# Editing a nanobody against a fungal DRBM domain

The target was a DRBM domain-containing protein, possibly just one domain of it, from the powdery mildew fungus Erysiphe neolycopersici. The site lay mainly across its β-strands, with an adjoining loop and part of a helix.

Target sequence: MAGKYQVLLRILCVARGWDRPEYEIVKGNCGFYVIVVVNGYSFTGEEAYELDYAKELAAQEAYNYFK

Starting nanobody: QVQLVESGGGLVQAGDSLRLSCAASGRTDGIRFMAWFRQAPGKEREFVAAILAFSDRTYYADSVRGRFTISKDNAKNTVNLRMNSLKSEDTAIYYCAAYSASGPMKISDASDYNYWGQGTQVTVSS

In silico complex, binder last:
């Protein structure tokens, strides 16, 4: 089940006519961080131990930027 | 510090192909994106293509989509641009660029990239 910000970001992209968010997972020192690309912009979330949460942090950055 | 060096430019005929290479050296472990931009005489530097450092995900300007292919060789810290079906409008100095920060950035915006090569000239005669 996708997190709150991943869902909000997907809905925002549909409403704006943008392609779906593209998530790229990167191994960090103590976990993962995620780069999400939306509308030609790249957003890097904070590192998190759990991958699902790292994706949520990246989605939050993108959503807050465009909302 | 990252140093970028382009190579592979030259004079070719319309319809020809050419491969550009960009070698990255120095502290390359933080690079998120590598990209190609080009600048024709009297014009602003324009986006050509970009690739994520950690995946196969690529981005292209509409004017080159289907003709140009960006790729990387992580073992050599190099990024290549294969340019097929070249046109006179492709004549420009081609610059390699890299982004190594973590803030929001527009992939096609030259002002968001922190490292630049000195460029390699591509000239396409008709």

Residues are numbered sequentially along each chain, not by an antibody scheme, and every edit was to the nanobody. All structures and binding effects described here were computed, not measured.

At the start, nanobody R32 and F33 in CDR1 rested on target Y33 and S42, respectively. CDR2 faced target E22, E24, V26 and V37. CDR3 ran along target G40 to F43, making backbone hydrogen bonds. Each step was compared with the working design, the best found up to that point.

## Step 1: P104→E

P104→E, in CDR3, made the modelled interaction much weaker. The proline had lain against target F43 and Y65. Glutamate kept only the F43 contact and came close to target E61, while CDR2 contacts shifted. Charge repulsion and the loss of proline's rigid, nonpolar ring may both have contributed.

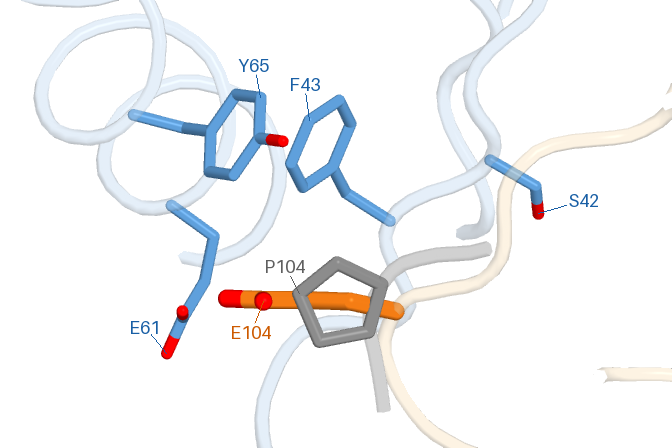
P104→E near target F43, E61 and Y65, with the old side chain gray, the new one orange and target residues blue. These views use one predicted model apiece and draw its polar contacts as dashes; a bond that most other predictions lack is treated as absent in the text.

## Step 2: Y59→V

In CDR2, Y59→V was predicted to be severely damaging. Tyrosine had hydrogen-bonded to target E22 and packed against target V37. Valine, short and without a polar group, held neither contact.

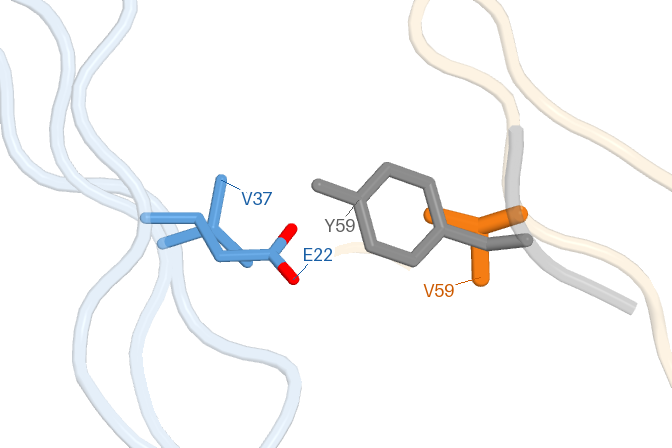
Y59→V beside target E22 and V37.

## Step 3: Y59→R

Y59→R was also predicted to be strongly deleterious. Arginine could in principle pair with a carboxylate, yet it only grazed target E22, V37 and G40. Length and positive charge apparently could not replace a ring that packed while positioning a hydroxyl.

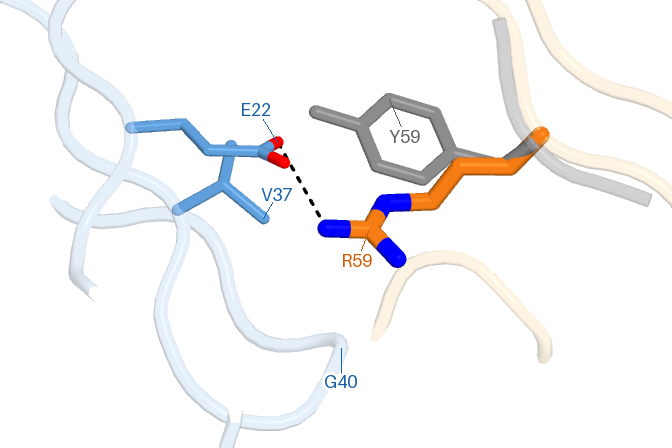
Y59→R with target E22, V37 and G40.

## Step 4: F33→N/K106→Y/I107→L

With F33→N/K106→Y/I107→L, the modelled interaction became far weaker. The original residues had touched target S42, Y41 and the V37/G40 patch, respectively. The variant had no reliable predicted placement, so neither its contacts nor the responsible edit could be identified.

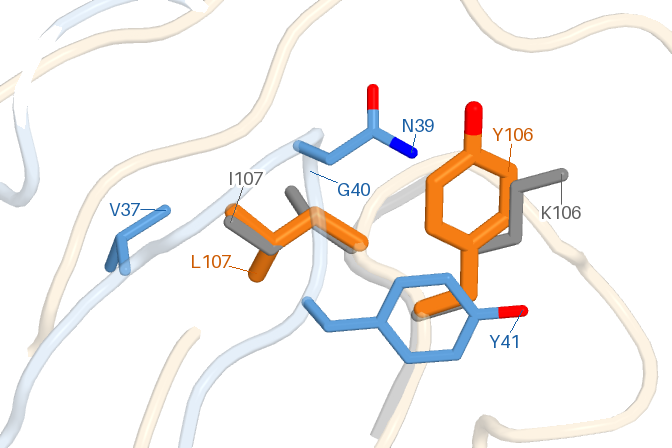
I107→L and K106→Y with target V37, N39, G40 and Y41.

## Step 5: R32→Y/G103→D/K106→N

R32→Y/G103→D/K106→N was predicted to be highly damaging. Nanobody R32 and K106 had packed on target Y33 and Y41, while G103 in CDR3 had brushed target S42. The edits removed two positive charges and added a negative one, plausibly a poor match for a site bearing glutamates, but the binding geometry was too uncertain to confirm this.

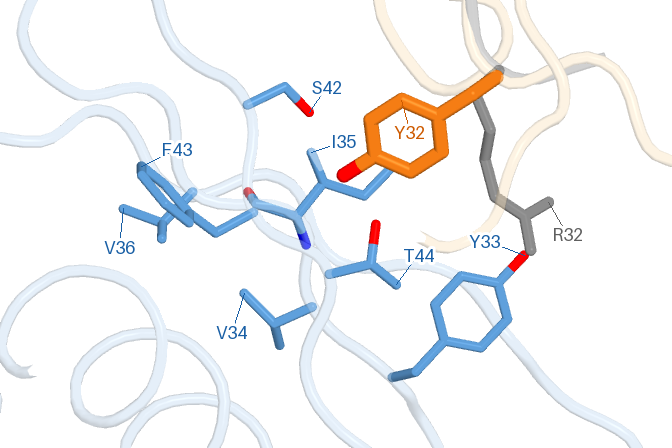
R32→Y, laid onto the earlier design's pose, near target Y33, I35, S42 and T44.

## Step 6: F33→W

F33→W strengthened the modelled interaction. Phenylalanine had packed only on target S42. Tryptophan kept that contact, reached target V37 and added a hydrogen bond to the serine. Its larger ring, which carries an NH donor, seemed to suit this mixed polar and nonpolar patch, although nanobody S55 lost its hydrogen bond to target E24. The edit entered the working design.

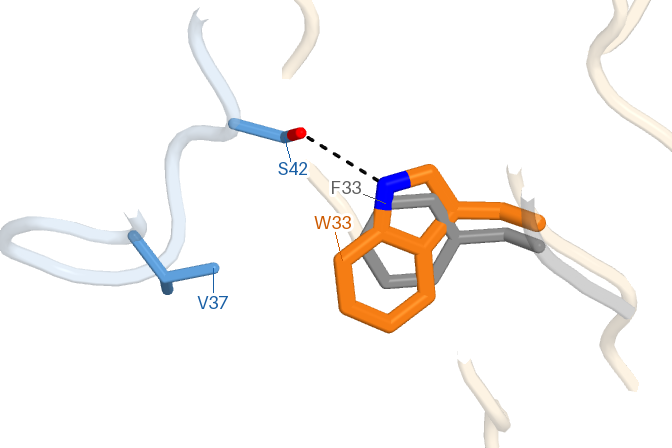
F33→W beside target V37 and S42.

## Step 7: R32→K

R32→K was predicted to be advantageous and was carried forward. Arginine had rested on target Y33, whereas lysine also touched target I35 and T44, with nanobody S102 giving up its contact to the latter. Since the charge was unchanged, the gain probably came from the slimmer side chain fitting better against the sheet.

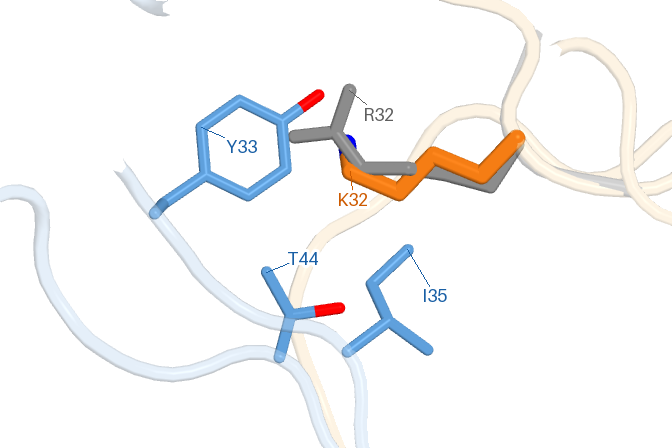
R32→K with target Y33, I35 and T44.

## Step 8: F54→S

The CDR2 edit F54→S was predicted to be neutral. Phenylalanine had by now covered target V26 and I35, and serine retained only V26. The ring evidently added little net benefit. The working design stayed as it was.

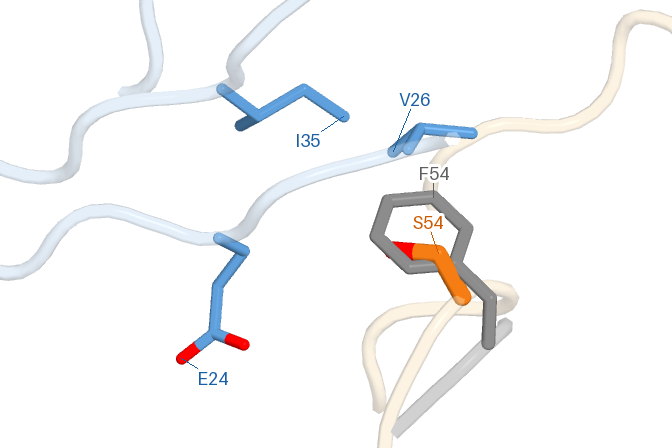
F54→S near target E24, V26 and I35.

## Step 9: G103→R

G103→R left the modelled interaction about the same and was not adopted. Like glycine, arginine made only glancing contact with target S42, so its charge found no partner.

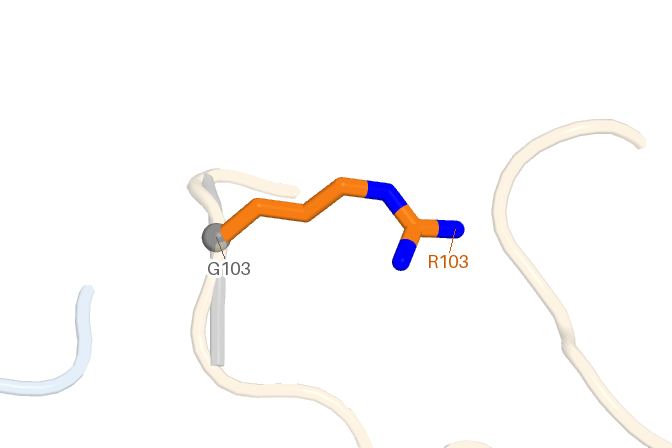
G103→R, with no target residue close enough to be drawn.

## Step 10: F54→S/T58→A/Y113→W

Together, F54→S/T58→A/Y113→W were predicted to be beneficial, and all three joined the working design. Serine again kept only target V26. Neither position 58 in CDR2 nor 113 in CDR3 touched the target steadily before or after, and nanobody I107 lost its packing on target V37. The contacts therefore did not explain the gain. As F54→S alone had been neutral, an indirect effect of the other edits, or of the combination, seemed likely.

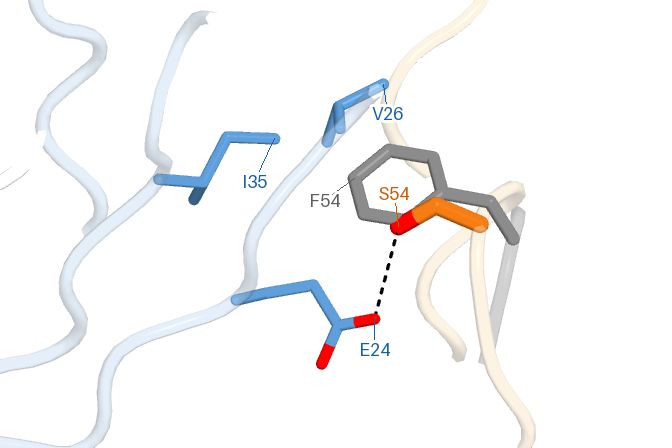
F54→S near target E24, V26 and I35.

## Step 11: W33→L

The modelled interaction weakened with W33→L. Leucine lost tryptophan's packing on target V37 and its hydrogen bond to target S42, which it now hardly reached. Nanobody L52 also left target I35. As in step 6, ring size and a donor appeared to matter beyond simple hydrophobicity.

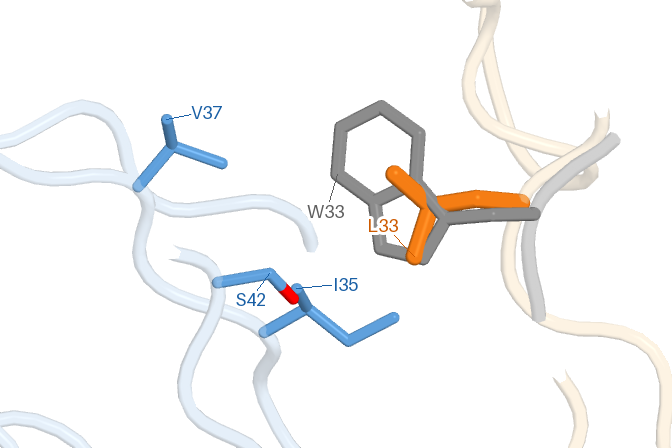
W33→L with target I35, V37 and S42.

## Step 12: I107→V

I107→V, in CDR3, was predicted to be deleterious. Valine preserved both the packing and the backbone hydrogen bond with target G40, though nanobody S54 lost touch with target V26. The local contacts offered no clear reason for the decline.

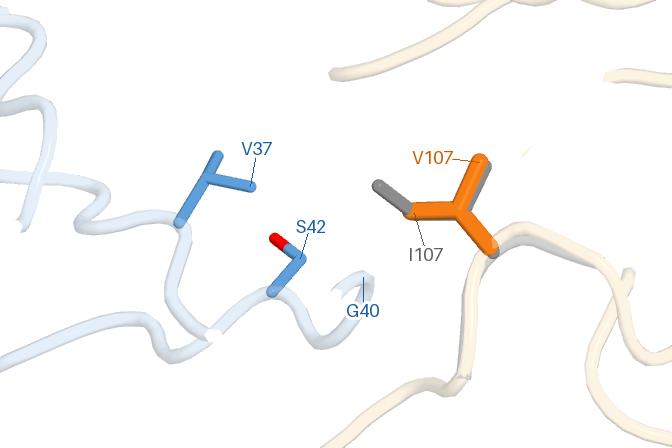
I107→V near target V37, G40 and S42.

## Step 13: M105→F

M105→F, also in CDR3, gave a weaker modelled interaction. Both residues packed on target S42 and bonded to its backbone. Elsewhere, nanobody Y59 and I107 gained packing while K32 lost target T44. The stiff ring may have nudged the interface, but these mixed changes left the cause unclear.

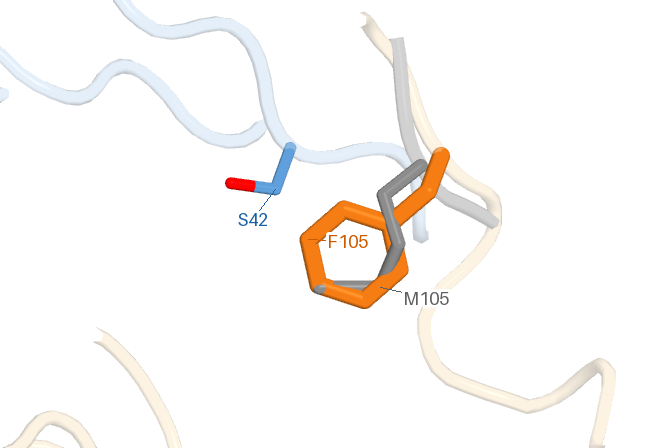
M105→F beside target S42.

## Step 14: S54→E/Y59→K/P104→E

S54→E/Y59→K/P104→E was predicted to be very damaging. Nanobody E54 still touched target V26, and E104 kept target F43 and Y65. K59 formed a salt bridge with target E22 but lacked tyrosine's packing on target V37. Earlier single edits made positions 59 and 104 the likely culprits, though their shares could not be separated.

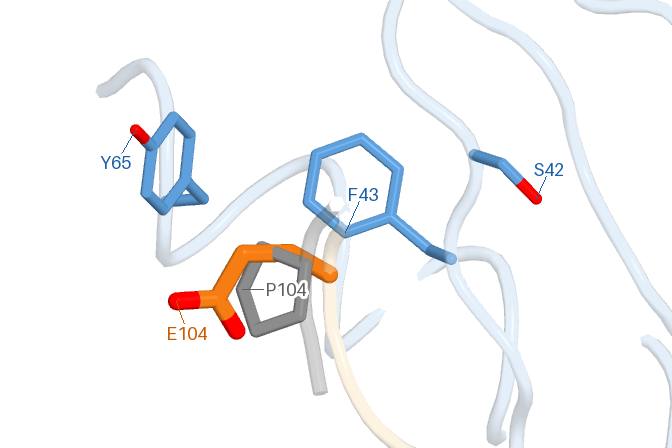
P104→E with target S42, F43 and Y65.

## Step 15: S55→N/Y59→V/K106→N

S55→N/Y59→V/K106→N greatly weakened the modelled interaction. Nanobody N55 retained the hydrogen bond to target E24, and N106 still lay on target Y41. V59 again lost both of tyrosine's partners, and nanobody K32 slipped off target Y33. Judging by step 2, Y59→V could have been enough, leaving the effect of either asparagine unknown.

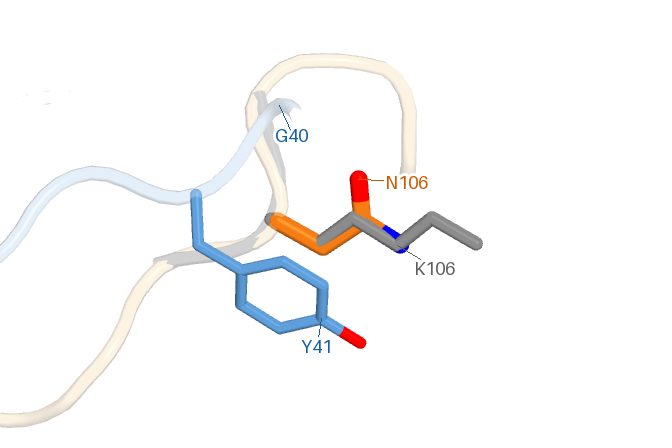
K106→N beside target G40 and Y41.

## Step 16: K32→W/W33→L/S54→W

K32→W/W33→L/S54→W was predicted to be strongly deleterious. Nanobody W32 kept lysine's partners and added target V26, which W54 also touched. L33 again lacked the packing on target V37 and the hydrogen bond to target S42. The decline exceeded that of W33→L alone, suggesting that the added bulk or lost charge also hurt.

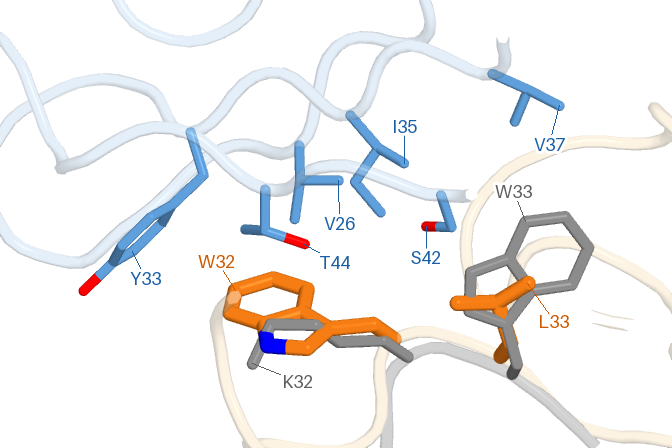
K32→W and W33→L with target V26, Y33, I35, V37, S42 and T44.

## The resulting design

The best design came from step 10 and carried R32→K/F33→W/F54→S/T58→A/Y113→W. Its interface was confidently modelled, and its predicted interaction was far stronger than at the start.

Final nanobody: QVQLVESGGGLVQAGDSLRLSCAASGRTDGIKWMAWFRQAPGKEREFVAAILASSDRAYYADSVRGRFTISKDNAKNTVNLRMNSLKSEDTAIYYCAAYSASGPMKISDASDWNYWGQGTQVTVSS

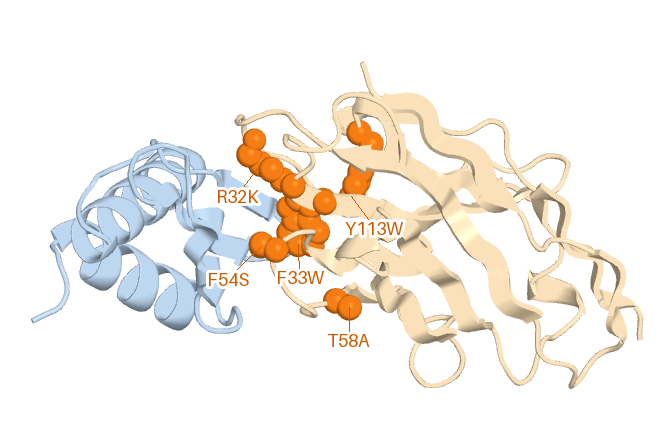
The final complex, with the target pale blue, the nanobody pale orange and changed side chains as orange spheres.

## What the target wants from a binder

The predictions favored large aromatics with hydrogen-bond donors beside target V37: nanobody W33 reaching target S42, and nanobody Y59 reaching target E22. They preferred lysine to arginine at nanobody position 32, across target Y33, I35 and T44. In CDR3 they favored P104 against target F43 and Y65, with flexible M105 and bulky, branched I107 bonded to the backbone of target S42 and G40.

Nanobody L52 and S55 at target E24, and K106 on target Y41, completed the interface but were never tested singly. Position 54 needed no ring, and position 103 tolerated arginine.

The predictions argued against glutamate at nanobody position 104, valine or arginine at 59, leucine at 33, phenylalanine at 105 and valine at 107. Keeping the same contacts, or even adding some, did not guarantee a stronger modelled interaction.